# Mutating a nanobody against an acyl carrier protein

The target is an acyl carrier protein from Azospirillum, a member of the family that carries growing acyl chains during biosynthesis. The site combines helical surface with loops rich in acidic and polar residues.

Target sequence: MDKSMERENVSTLLLEVMQSVFFDPGITIDDETVAEDVNGWDSLSHVRLLLAIEKKFSITIGPLEADRLKNVGELIDLIQKKMAG

Starting nanobody (VHH) sequence: EVQLVESGGGLVQTGDSLRLSCAASGSSLSLMNPAWFRQAPGKQRELVARVANSGRISYADFAKVRFTISRDTAKQTVYLQMSSLRPEDTAVYYCAVTLGVTKYWGQGTQVTVSS

In silico complex, binder last:
Amino acid sequence: MDKSMERENVSTLLLEVMQSVFFDPGITIDDETVAEDVNGWDSLSHVRLLLAIEKKFSITIGPLEADRLKNVGELIDLIQKKMAG
Amino acid sequence: EVQLVESGGGLVQTGDSLRLSCAASGSSLSLMNPAWFRQAPGKQRELVARVANSGRISYADFAKVRFTISRDTAKQTVYLQMSSLRPEDTAVYYCAVTLGVTKYWGQGTQVTVSS
């Protein structure tokens, strides 16, 4: 129960970060979302997004970890994992 | 409150086509990421098709050739056109939409494909 609430909170905060980085308050995300699904998500804004995530969640995401991510669902899981330990 | 009502399921024969519909209310479909999922008995619910914010459409491998997702935002309706149906397509099909981070589900519609 607590894990699902924490993941929901991570998703909500990630959405806020994405809306700010991409200047689009209408963004909707789910676990299957990939960069091609989000207008304005390119290689430059990807770097900006990762930095904003690190700041928002007070975590560090290595470049190899970031390169392995297939979708937003995996990004949420990684953030959740990093915050836990 | 977002509500989804599916229709169009039923019993069909192998090789038949079937069109599922999902009527959305409570918010504009243009703001949502609609999708179809299915769950066969004893199996996990699996994605069939979805439409992203950008308009990009994604299909599961089994659906790429035989199924088409579409939407009509003026009618607030999501469709799944299924063709060349096989017995392994037998499942409860669920309409789902995501608005922001929240996912909403319909009740599901049964599709049964006889051999």

Residues are numbered sequentially along each chain, with no antibody numbering scheme. On the target, the site comprises S11, T12, L15, E36 and D37 in helices, and G26, T28, I29, D30, E32, T33, V34 and N39 in loops.

All structures and binding outcomes here come from computer prediction, not from measurement. Each design mutates the incumbent, the best binder so far, which is initially the starting nanobody.

## 1. R56N

Does R56N make the nanobody bind the target better? No, it is predicted to bind worse.

In CDR2, R56 rests against the target's E36 and forms a salt bridge with its D37. The variant cannot be placed reliably, so its contacts are unknown. Asparagine may be too small to cover both residues. The incumbent stays.

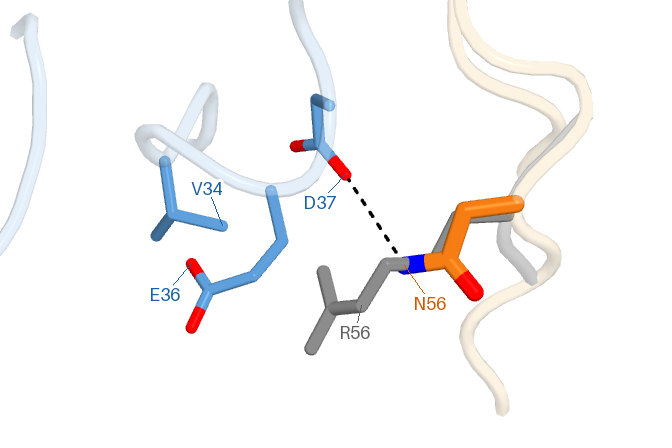
R56N beside target V34, E36 and D37, with the old side chain gray, the new one orange and the target's residues blue. Each close-up shows one of several predicted models, with close polar atoms joined by dashes; the text follows the consensus of the predictions, so the two can differ.

## 2. R50P

Is the R50P variant a poorer binder than the incumbent? Yes, the prediction makes it far poorer.

R50, also in CDR2, forms salt bridges with target D30 and D37, touches E32 and hydrogen-bonds to T33. Proline offers neither charge nor a hydrogen-bond donor, and it restricts the backbone. No dependable complex emerges, plausibly because the acidic cluster loses its partner. The mutation is dropped.

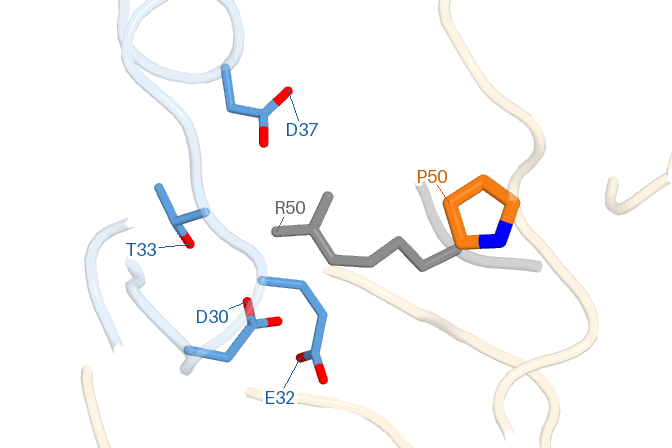
R50P overlaid on the incumbent's pose, with target D30, E32, T33 and D37.

## 3. R56K

What happens to binding in the R56K variant? It is expected to fall sharply.

Lysine keeps the charge that R56 presents to target E36 and D37, yet the binder's position becomes uncertain. Charge alone is evidently insufficient here. Arginine's flat end may supply a contact surface and hydrogen-bond geometry that lysine's flexible amine cannot. R56 remains.

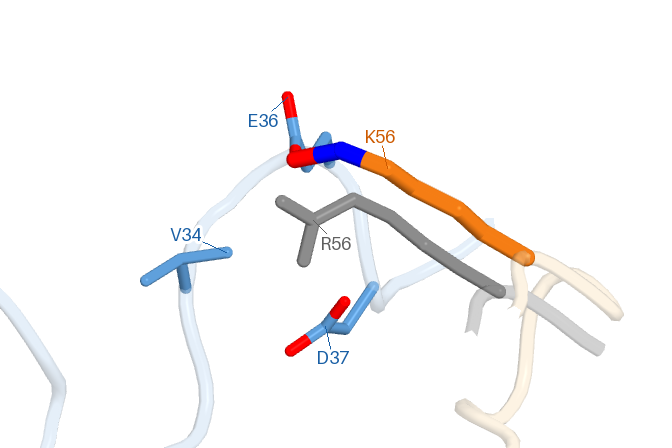
R56K beside target V34, E36 and D37.

## 4. V101Y

Does V101Y reduce the binder's affinity for the target? Yes, predicted affinity drops steeply.

V101 in CDR3 nestles among target S11, T12, L15 and I29, making a small hydrophobic contact in a largely polar site. The tyrosine variant finds no convincing binding arrangement, probably because its ring is too bulky for that space. Valine is kept.

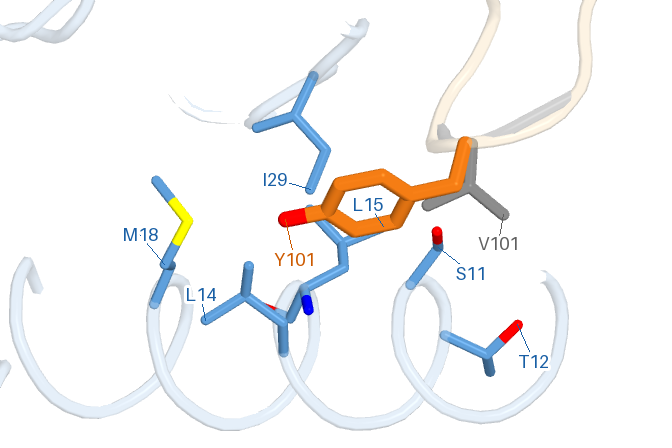
V101Y overlaid on the incumbent's pose, with target S11, T12, L14, L15, M18 and I29.

## 5. K103Y

Would the K103Y variant be a stronger or a weaker candidate for binding the target? Much weaker, according to the model.

K103 in CDR3 only grazes target E32, but with tyrosine there the complex has no trustworthy structure. So light a contact hardly explains the loss, although a positive charge near acidic residues may help even at a distance. The incumbent stands.

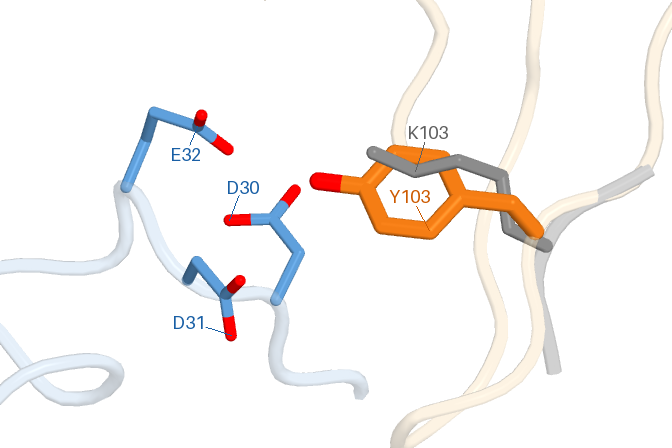
K103Y overlaid on the incumbent's pose, with target D30, D31 and E32.

## 6. G100A

Does G100A improve binding? No, computed binding is far worse.

The backbone of G100 in CDR3 hydrogen-bonds to target T28 and to the backbone of I29. Alanine has the same backbone groups, yet its variant cannot be positioned with confidence. The added methyl may obstruct this close approach, or disfavor a loop shape that glycine allows. Glycine stays.

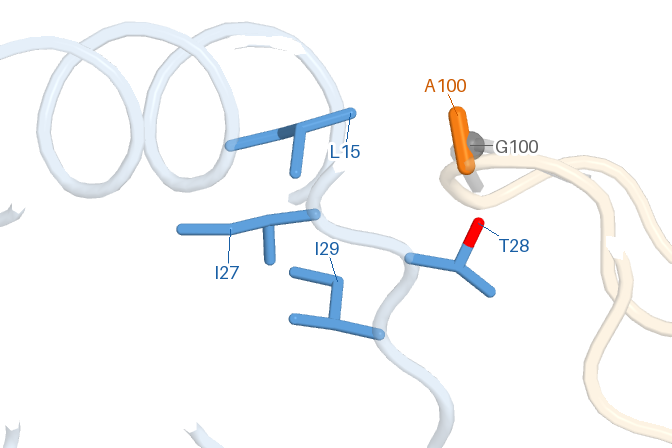
G100A overlaid on the incumbent's pose, with target L15, I27, T28 and I29.

## 7. R50Y

Is the R50Y variant a poorer binder than the incumbent? Yes, it is modelled as much poorer.

Tyrosine can donate a hydrogen bond, but cannot reproduce the salt bridges from R50 to target D30 and D37. As with proline, no reliable arrangement is found, which suggests that this position needs its charge. The mutation is discarded.

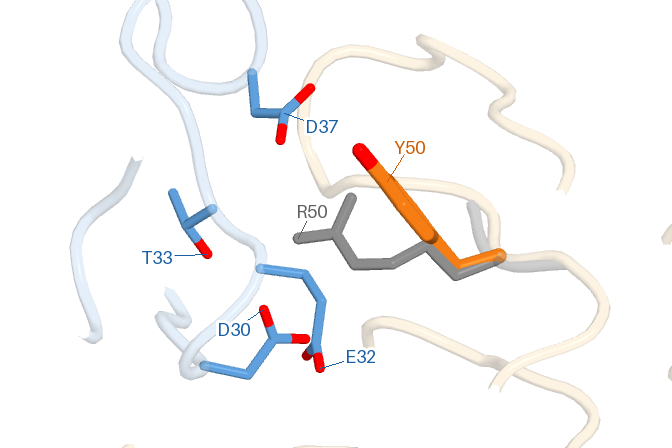
R50Y overlaid on the incumbent's pose, with target D30, E32, T33 and D37.

## 8. R56H

What happens to binding in the R56H variant? It is predicted to go up.

H56 keeps the contact with target E36, lies against D37 and replaces the salt bridge with a hydrogen bond to D37. Elsewhere, the binder's R50 loses its hydrogen bond to target T33. Histidine shares arginine's flat, nitrogen-bearing surface, which lysine lacks, and is larger than asparagine, so shape may matter more than charge here. This design becomes the incumbent.

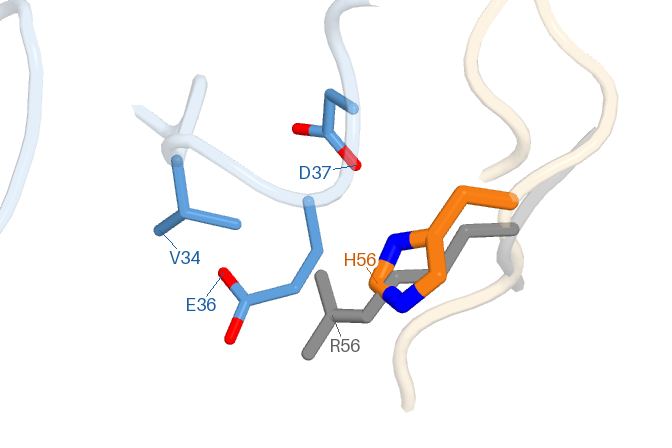
R56H beside target V34, E36 and D37.

## 9. K103F

Does K103F reduce the binder's affinity? Yes, modelled affinity decreases greatly.

In the new incumbent, K103 forms a salt bridge with target E32. Phenylalanine cannot make that bond, and the variant's placement is unresolved. Together with the tyrosine result, this suggests that an uncharged aromatic ring suits this acidic edge poorly. Lysine is retained.

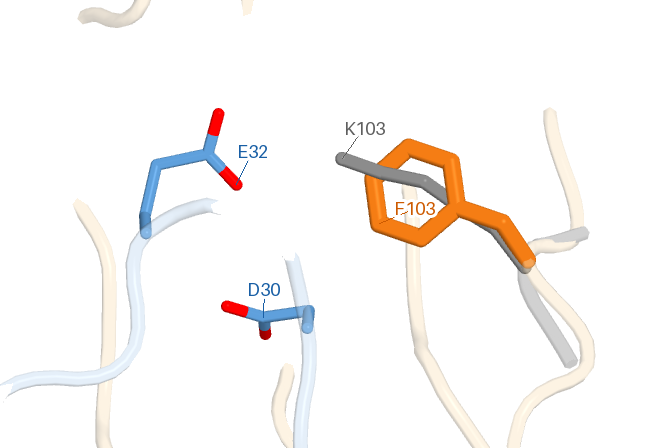
K103F overlaid on the incumbent's pose, with target D30 and E32.

## 10. S54T

Would the S54T variant be a stronger or a weaker candidate? Stronger, the prediction suggests.

S54 in CDR2 hydrogen-bonds to the backbone of target D37. Threonine preserves that bond and also settles against D37 and N39. Its extra methyl probably improves the fit while the hydroxyl keeps its role. The incumbent now carries R56H+S54T.

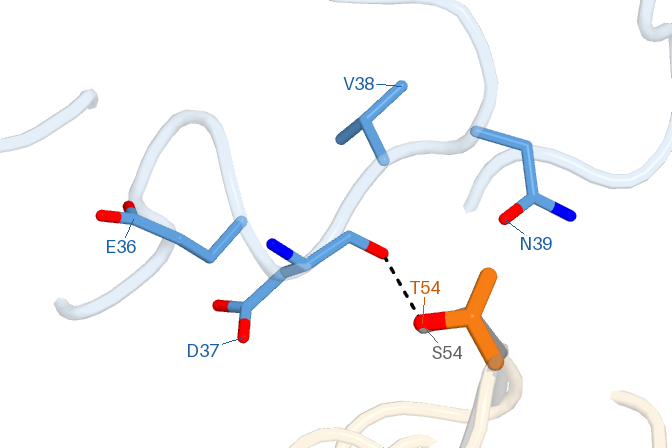
S54T beside target E36, D37, V38 and N39.

## 11. N33T

Does N33T make the nanobody bind better? No, binding is expected to weaken.

N33 in CDR1 lies against target T28 and hydrogen-bonds to its backbone. Threonine loses that bond and merely brushes T28 and D30, perhaps because its polar group has a shorter reach. New hydrogen bonds from binder R50 to target T33 and from binder T98 to target D30 apparently fail to compensate. Asparagine stays.

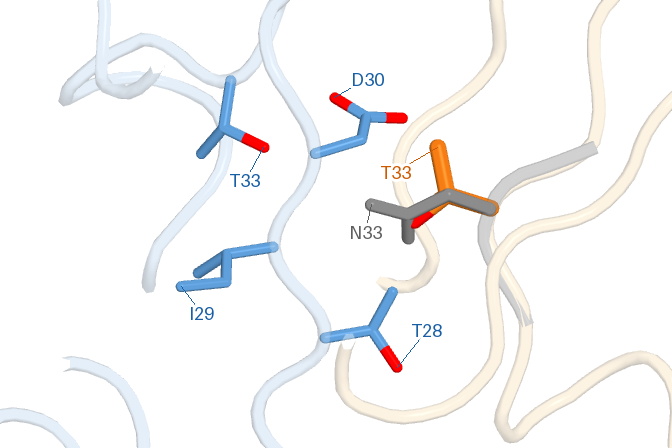
The binder's N33T beside target T28, I29, D30 and T33.

## 12. L31N

Is the L31N variant a poorer binder than the incumbent? Yes, it is computed to be poorer.

Position 31 in CDR1 hydrogen-bonds to target T28 through its backbone both before and after the mutation, so the contacts do not explain the decline. Leucine might help support the loop's shape. The incumbent is unchanged.

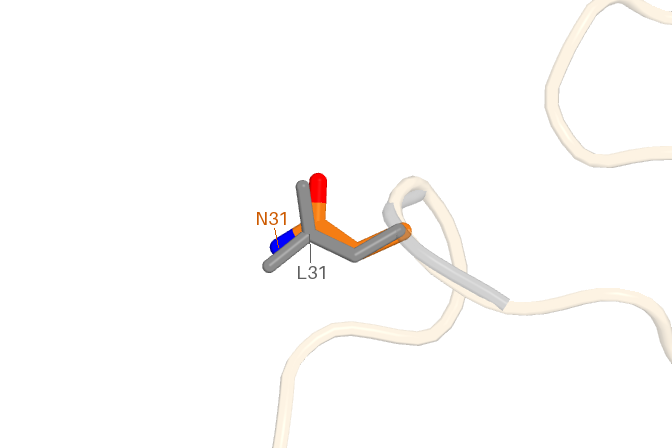
L31N, with no target residue close enough to be drawn.

## 13. N53S

What happens to binding in the N53S variant? It goes down in the prediction.

In the incumbent, N53 of CDR2 hydrogen-bonds to the backbone of target G26. Serine makes no lasting contact with the target, probably because its hydroxyl falls short of where the amide reaches. N53 is kept.

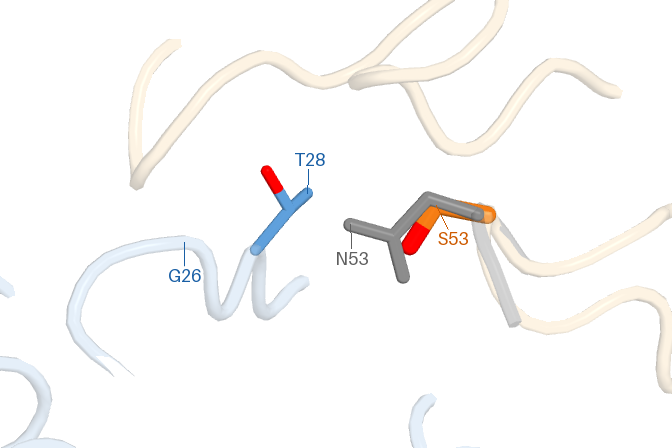
N53S beside target G26 and T28.

## 14. K103R

Does K103R reduce the binder's affinity? No, predicted affinity increases.

In the current incumbent, K103 has no consistent partner on the target. Arginine lies along target D30 and forms salt bridges with both D30 and E32, while the binder's T98 gains a hydrogen bond to D30. The broad guanidinium group seems able to span two carboxylates, supplying the charge that the aromatics lack with better geometry than lysine. The incumbent becomes R56H+S54T+K103R.

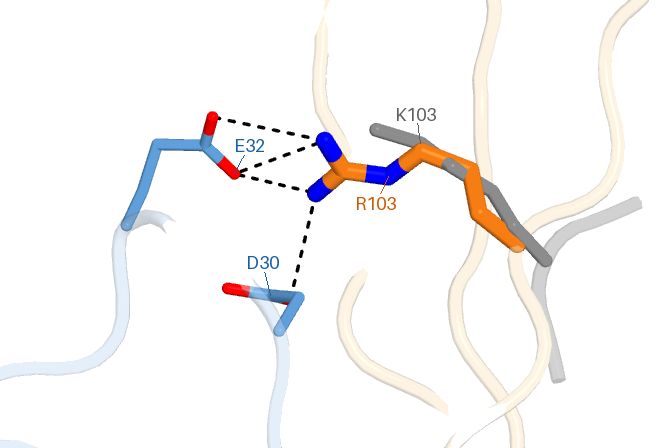
K103R beside target D30 and E32.

## 15. R50Y

Would R50Y, made on this incumbent, give a stronger or a weaker candidate? A far weaker one, as modelled.

This time the new contacts can be seen. Y50 hydrogen-bonds to target D30 and T33 and touches D30 and E32, but the salt bridges to D30 and D37 are gone. The binder's N33 also loses a hydrogen bond to D30. Neutral contacts appear to be a poor substitute for charge here, so R50 stays.

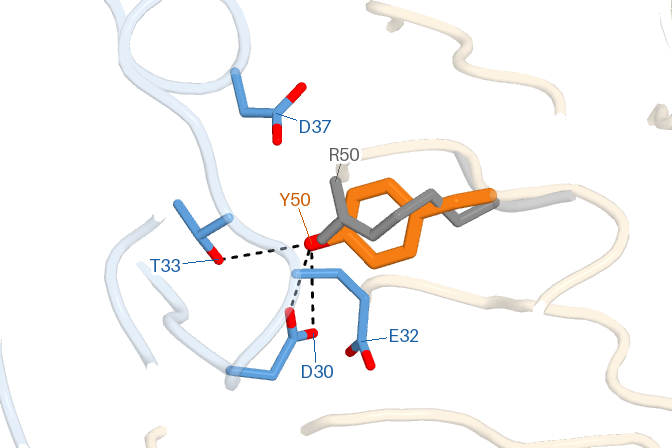
R50Y beside target D30, E32, T33 and D37.

## 16. T98L

Does T98L improve binding? No, predicted binding is much worse.

T98 in CDR3 touches target T28 and D30 and hydrogen-bonds to D30. Leucine adds contact with I29 but cannot make that bond. The binder's N33 and N53 gain hydrogen bonds to T28, yet N33 loses its bonds to the T28 backbone and D30, and R50 loses contact with target E32. A larger, nonpolar side chain seems to disturb this polar network. The mutation is dropped.

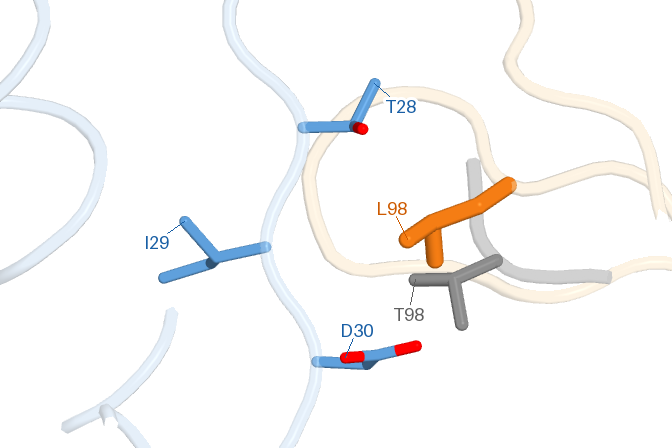
T98L beside target T28, I29 and D30.

## The best design

The best design carries R56H+S54T+K103R. It is predicted to bind far better than the starting nanobody, and its interface is modelled with confidence.

Final sequence: EVQLVESGGGLVQTGDSLRLSCAASGSSLSLMNPAWFRQAPGKQRELVARVANTGHISYADFAKVRFTISRDTAKQTVYLQMSSLRPEDTAVYYCAVTLGVTRYWGQGTQVTVSS

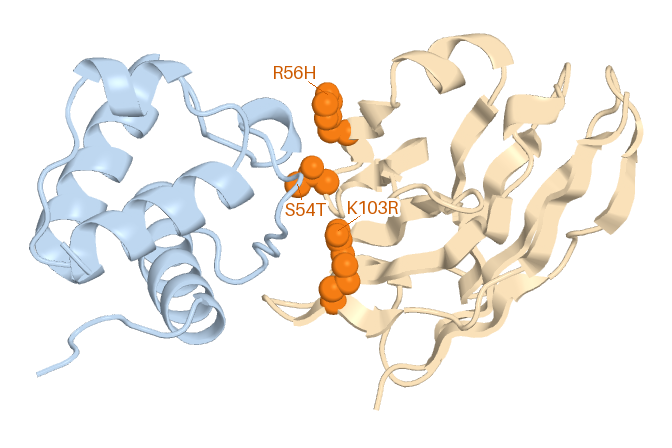
The whole final complex, with the target pale blue, the binder pale orange and the side chains that differ from the start as orange spheres.

## What this target wants

The predictions favor arginine at binder positions 50 and 103, where it pairs with the target's acidic D30, E32 and D37. Near target E36 and D37, they favor a flat hydrogen-bonding histidine at binder position 56 and threonine at 54.

Along the target loop from G26 to D30, the preferred partners are polar groups with suitable reach, namely the binder's N33, N53 and T98, together with G100 for close backbone pairing. A compact hydrophobic V101 suits target L15 and I29, and leucine fares better than asparagine at binder position 31.

The predictions disfavor uncharged replacements at binder positions 50 and 103, lysine or asparagine at 56, shorter side chains at 33 and 53, and added bulk at 98, 100 and 101.